Mutating a minibinder against a Corynebacterium DUF3349 protein

The target is a DUF3349 domain-containing protein from Corynebacterium, or possibly one domain of it. Its binding site spans helices and loops, mixing aromatic and other nonpolar side chains with charged ones.

Target sequence: MNKDFFSWVEEYLADGDWPSLYDVYRFFGYDPFAPTREEIAASINAIFATGKLKIMLVNPVIKKVFTPGEADVEEVIEEVASQDPDFSMMAYFIDVIKD

Starting minibinder, 80 residues: MSKEDREALLYFDRLYKLAIRMVDDAKTEEQARGIIARAKEILEEIANNSDLSEEVSEYLSEEKDRVIALLENERIRKFN

Predicted complex (target, then binder):
Amino acid sequence: MNKDFFSWVEEYLADGDWPSLYDVYRFFGYDPFAPTREEIAASINAIFATGKLKIMLVNPVIKKVFTPGEADVEEVIEEVASQDPDFSMMAYFIDVIKD
Amino acid sequence: MSKEDREALLYFDRLYKLAIRMVDDAKTEEQARGIIARAKEILEEIANNSDLSEEVSEYLSEEKDRVIALLENERIRKFN
């Protein structure tokens, strides 16, 4: 698990916003307009590895919520990798799992 | 306010903020134009969702025009 990643997400959410896949790619130093499949996989795995974050597919409303331990991680990776990056960057957002 | 209204308002806000920072980070004017075009498509889908109350739908339709203008102004400012 990247030590600073979860803290970065929390600060982002505290500012009243949701990080998107665009922001995650930038956090890891990837080119968000041309991430490789490996970079997409690393990013999604990093999100789920926290055990505390969910991924939301939001277009035009929340359609799917992917939680760690329940989501088919490879299916999420393949779904994102098969899409135009500009679509996936604007449709997949991250929030903290709340009880 | 319905769940659909609340989610649409939130997504609209998050998408606008995202689109602004993406345009600000764009390396070329063509990239910025593509970002705005995609954001416009999604913002229109949000505003035109048939599950929204009339009040929220009207608000988002008007807000969409304002937000697209702001995105275009950001592109012009950055690449002018």

The binder's first helix runs past target D17, W18, Y22, D23 and F93, while its second meets target F33, P60, F87 and M90. Every structure and effect on binding here comes from computation, not experiment. Each candidate is compared with the baseline, the best design so far.

Q: Does predicted binding survive R14H+E45L intact?

A: Yes, it is about the same. In the first helix, histidine keeps R14's packing against target D17 and W18, adds F93, and moves a hydrogen bond from the backbone of G16 to that of W18. In the second, leucine settles against target P60, which E45 only grazes. These look like even trades, and the baseline stays.

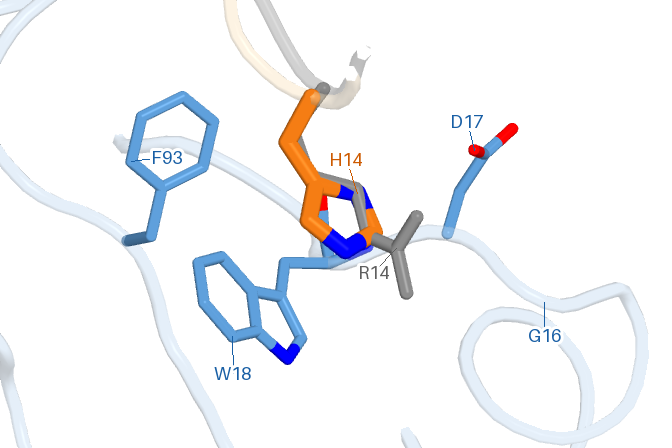
R14H beside target G16, D17, W18 and F93, with the old side chain gray, the new one orange and target residues blue. Only one of the repeated predictions is pictured each time, with dashes for its possible hydrogen bonds; the text follows the consensus of the predictions, so the two can differ.

Q: In which direction does E45H+I46K push predicted binding?

A: Downward. Histidine finds no steady partner, while lysine still touches target P60, as I46 does. A charged side chain may suit that nonpolar proline less well, but either mutation could be responsible.

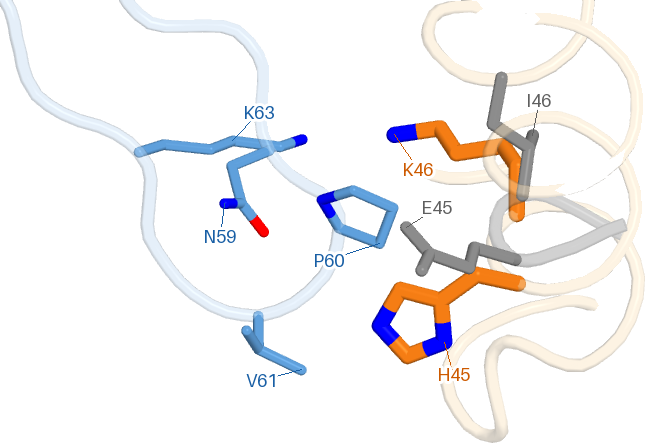
E45H+I46K near target N59, P60, V61 and K63.

Q: Is R14K+Q31T expected to bind more tightly or more loosely than the baseline?

A: Neither; it is predicted to bind about as well. Lysine reproduces R14's hydrogen bond to the target G16 backbone and its packing on D17 and W18. Threonine, in the second helix, rests on target F33 just as Q31 does. The baseline is unchanged.

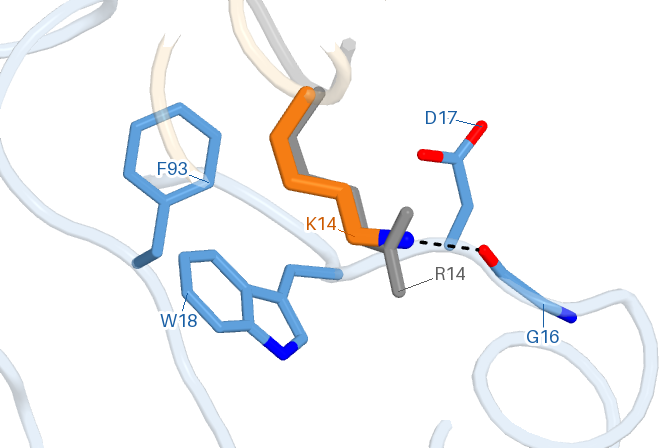
R14K with target G16, D17, W18 and F93.

Q: What's the verdict on R21K?

A: Unfavourable, with weaker predicted binding. R21, in the first helix, forms salt bridges with target D17 and D23, and both packs against and hydrogen-bonds to Y12. Lysine keeps that hydrogen bond and the D23 bridge but loses the rest. Positive charge alone seems insufficient: arginine's broad, forked tip can reach more partners at once.

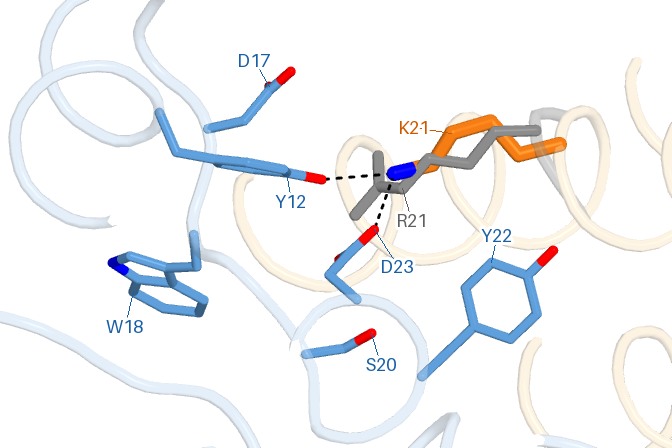
R21K among target Y12, D17, Y22 and D23.

Q: Does modelled binding hold up under R21I+M22W?

A: No, it weakens sharply, and no reliable bound arrangement emerges. Isoleucine cannot make R21's salt bridges, and tryptophan is much bulkier than M22, which lies against target Y22, F33, M89 and M90. Both are plausible problems, but there are no trustworthy new contacts to check.

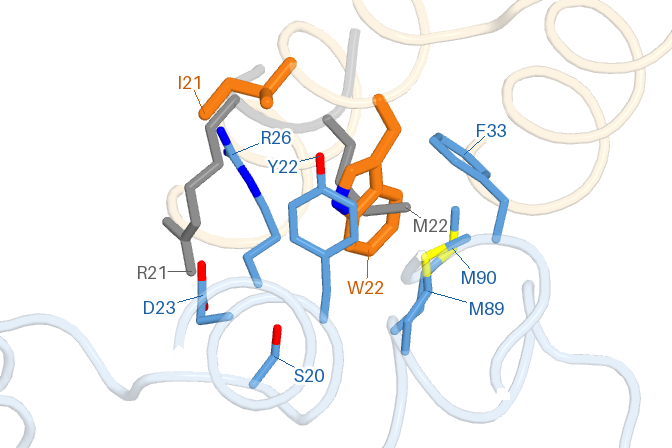
R21I+M22W near target Y22, D23, F33, M89 and M90.

Q: Which way does R21M move predicted binding?

A: Down. Methionine packs on target Y22 but gives up R21's polar contacts. Binder R14 shifts to take over target Y12 and D23, leaving its hydrogen bond to G16, and this apparently does not make up the loss.

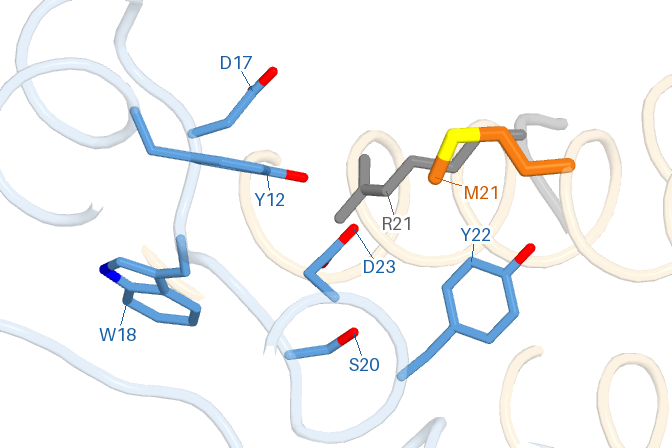
R21M beside target Y12, D17, Y22 and D23.

Q: Does L18Y+N49D give a tighter or looser modelled complex?

A: Much looser, with no dependable placement of the binder. L18 sits mid-interface against target S20, Y22, M90 and F93, whereas N49, in a loop, only brushes target P60 and V61. Crowding by the larger tyrosine is a reasonable guess, though the paired mutations leave it unproven.

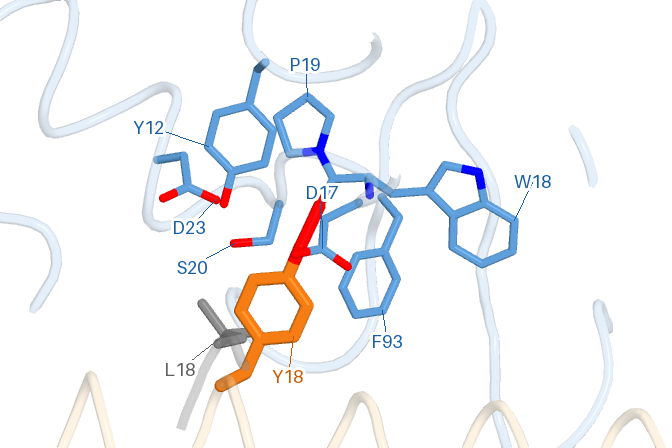
L18Y near target W18, S20, D23 and F93.

Q: What's the verdict on Y11F?

A: Neutral; predicted binding is essentially unchanged. Removing the hydroxyl from this first-helix tyrosine costs its hydrogen bonds to the backbone of target V58 and M90, along with contact with N59. The ring still packs on V58, P60 and F93, suggesting that packing matters more here. The baseline keeps Y11.

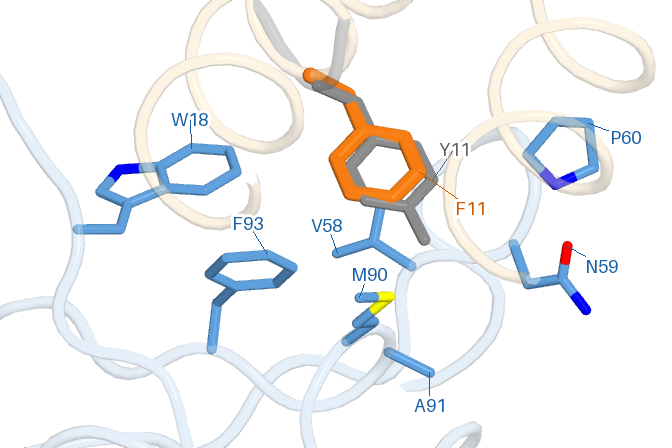
Y11F with target V58, N59, P60, M90 and F93.

Q: Does predicted binding come through E7Q+M22E intact?

A: No, it weakens. Near the start of the first helix, glutamine barely reaches target I62, where E7 packs. Glutamate at 22 keeps target Y22 and M90 but loses F33 and M89. A charge in this greasy patch is probably costly, although its effect is not isolated.

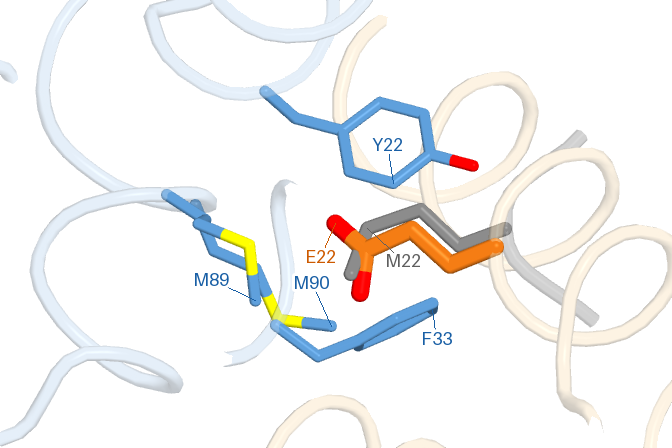
M22E against target Y22, F33, M89 and M90.

Q: In which direction does M22F push computed binding?

A: Steeply downward. Phenylalanine still touches target Y22, M89 and M90, losing only F33, so the contacts hardly explain the size of the drop. Perhaps a rigid ring fits poorly where flexible methionine can adapt.

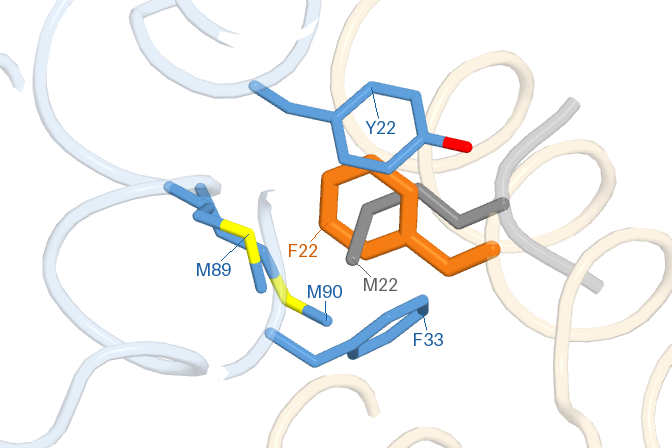
M22F against target Y22, F33, M89 and M90.

Q: Is L15Y expected to bind more tightly or more loosely than the baseline?

A: More tightly, the prediction says. L15, in the first helix, touches only target M90. Tyrosine extends that packing to V58 and F93 and hydrogen-bonds to the backbone of V58 and M90, a role previously held by binder Y11. The longer, polar-tipped ring likely fills space that leucine leaves open. L15Y joins the baseline.

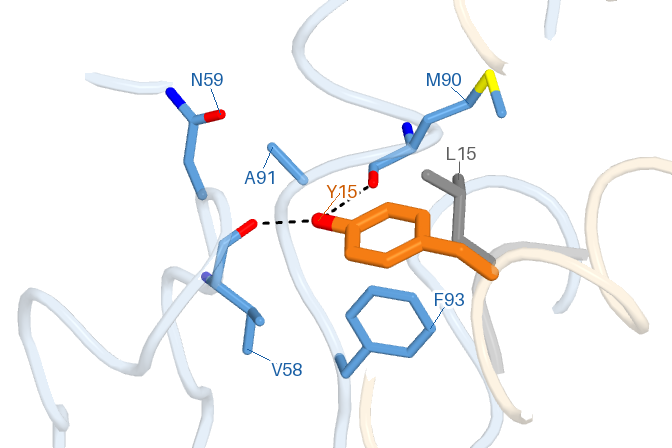
L15Y among target V58, M90, A91 and F93.

Q: What's the verdict on R21M+D25N?

A: Very unfavourable, with far weaker predicted binding. Methionine again trades R21's polar network for packing on target Y22. One helical turn along, D25 has a salt bridge to target R26 and a hydrogen bond to Y22, while neutral asparagine manages only a hydrogen bond to R26. Losing charge pairing at both positions may compound the damage.

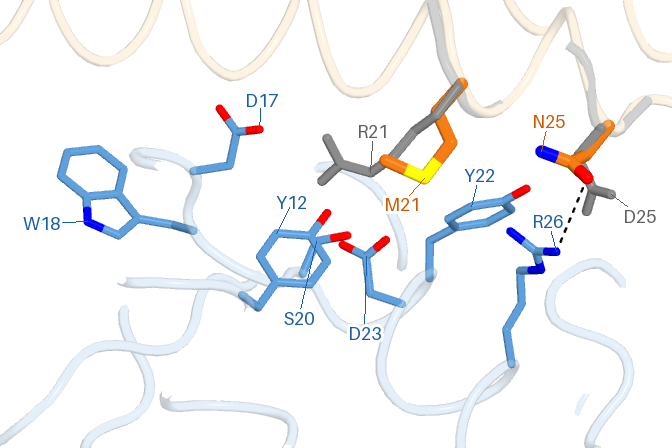
R21M+D25N near target Y12, D17, Y22, D23 and R26.

Q: Does modelled binding survive R21Y?

A: No, it falls a long way. Tyrosine packs on target Y22 but replaces none of arginine's salt bridges or hydrogen bonds. Binder D13 also ends up near target D17, bringing like charges together. An aromatic ring seems a poor match for this acidic spot.

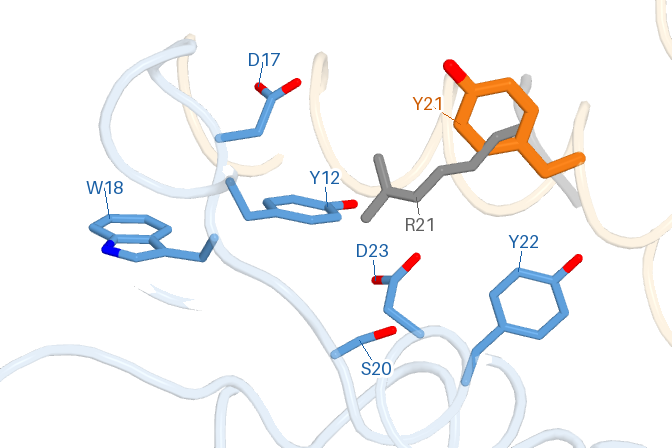
R21Y beside target Y12, D17, Y22 and D23.

Q: Which way does Y11R+I46V move predicted binding?

A: Far downward. In this baseline, Y11 packs on target W18, V58, P60, V61 and I62; arginine retains only W18 and V58. Binder Y15 also loses its hydrogen bond to target M90. Valine keeps I46's contact with target P60, so suspicion falls on replacing the ring with a charge, though neither mutation is tested alone.

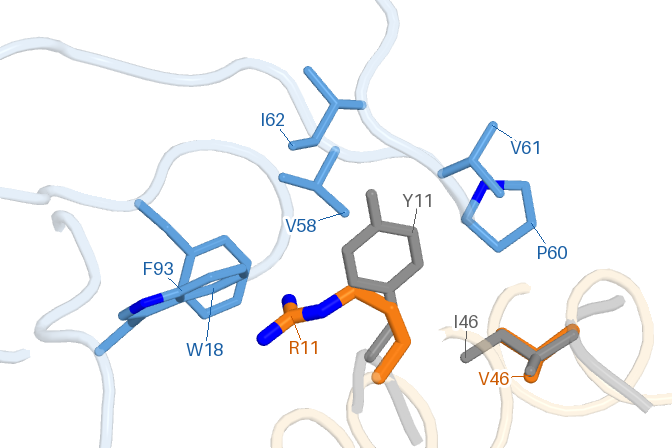
Y11R+I46V with target W18, V58, P60, V61 and I62.

Q: Does L18F+M22R tighten or loosen the modelled complex?

A: It loosens it greatly, and the binder's position becomes uncertain. L18 and M22 both lie against target Y22 and M90. Added bulk at one and a charge at the other could each disturb this shared surface, but the model cannot say which.

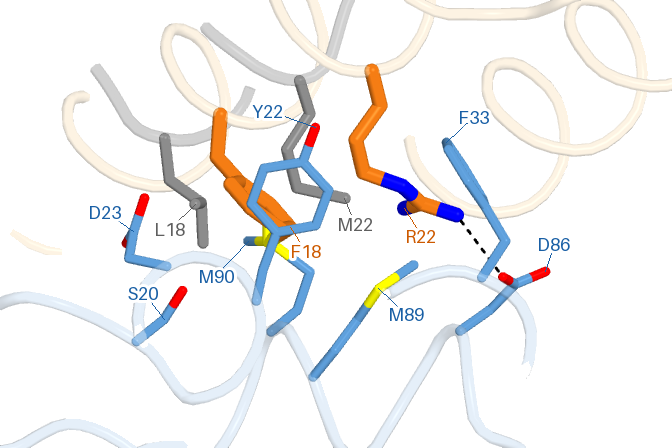
L18F+M22R near target S20, Y22, M89 and M90.

Q: What's the verdict on L10M+R21M?

A: Strongly unfavourable for predicted binding. Methionine at 10 preserves leucine's packing on target W18. Methionine at 21 packs on target Y22 and makes a backbone hydrogen bond with it, but loses the bridges to D17 and D23. That loss is the likelier cause, since R21M also hurts alone.

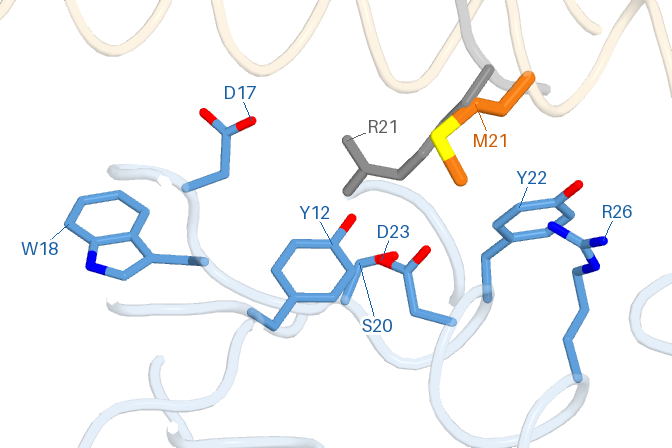
R21M among target Y12, D17, Y22 and D23.

Q: Does predicted binding survive L18A+R38T intact?

A: Yes, and it improves. Alanine keeps only target F93 from L18's contacts. In the second helix, threonine holds R38's packing on target F87 and M90 and adds D86. Elsewhere, binder E7 and R14 gain salt bridges to target K63 and D17, while binder Y11 loses some packing. Smaller side chains may let the helices seat better, but neither mutation can take the credit alone. Both enter the baseline.

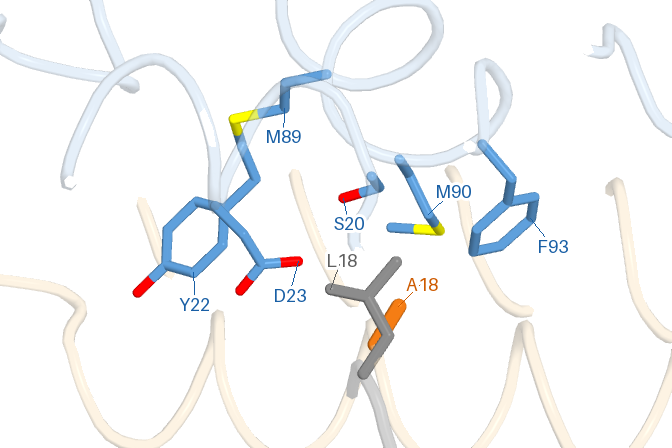
L18A beside target S20, Y22, M90 and F93.

Q: In which direction does Y11F+R21A push computed binding?

A: Sharply downward. Phenylalanine keeps target V58 and exchanges W18 for I62. Alanine scarcely reaches target Y22 and abandons R21's links to Y12, D17, W18 and D23. Since Y11F is neutral on the starting design, the missing arginine is the more probable cause.

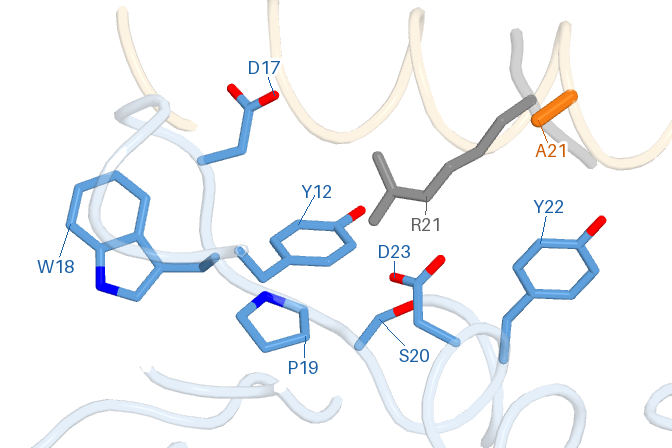
R21A with target Y12, D17, W18, Y22 and D23.

Q: Is D25Y+T38Y expected to bind more tightly or more loosely than the baseline?

A: Far more loosely, by prediction. Tyrosine at 25 packs on target R26 and F33 but forfeits aspartate's salt bridge to R26 and hydrogen bond to Y22. Tyrosine at 38 keeps target F87 and M90 but loses D86. Lost charge pairing, extra bulk or both could be at work.

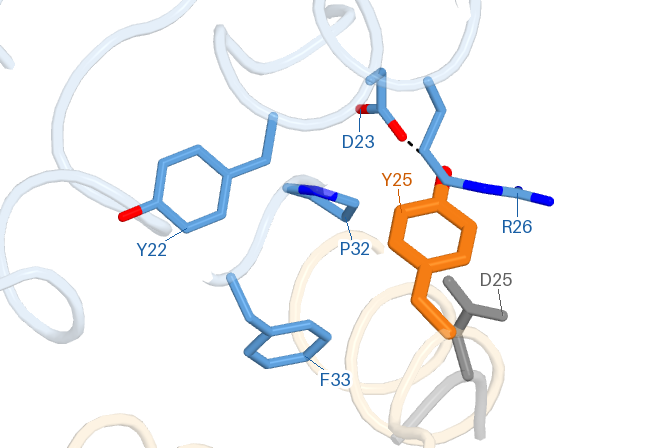
D25Y near target Y22, R26 and F33.

The best design overall carries L15Y+L18A+R38T. It has a confidently modelled interface and is predicted to bind far better than the start.

Final sequence: MSKEDREALLYFDRYYKAAIRMVDDAKTEEQARGIIATAKEILEEIANNSDLSEEVSEYLSEEKDRVIALLENERIRKFN

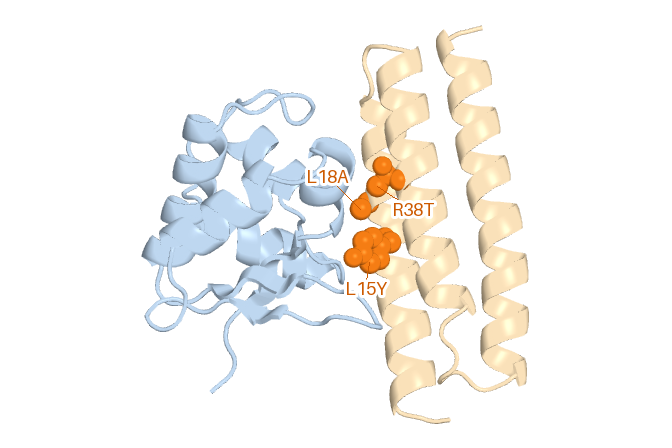
The whole final complex, with the target pale blue, the binder pale orange and side chains that differ from the start as orange spheres.

So what does this target want? The predictions most consistently favour arginine at binder position 21, bridging target D17 and D23 and hydrogen-bonding to Y12. Every candidate that replaces it fares worse, even with lysine. They also favour keeping aspartate at 25 opposite target R26 and Y22, though that position only changes alongside others.

On the nonpolar surface, they favour flexible methionine at 22 against target Y22, M89 and M90, and tyrosine at 15 against V58, M90 and F93. That tyrosine's hydrogen bonds are absent from the final model, so its packing may be the lasting benefit. Position 11 accepts either tyrosine or phenylalanine in the starting design, and small side chains at 18 and 38 do well as a pair. Position 14 appears more forgiving, tolerating histidine or lysine in the combinations tried.

The predictions argue against removing the charges at 21 and 25, putting aromatic rings at 18, 22 or 38, and introducing charges at 11, 22 or 46. Apart from the warnings about R21 and a ring at 22, these rest on paired mutations and are correspondingly less certain.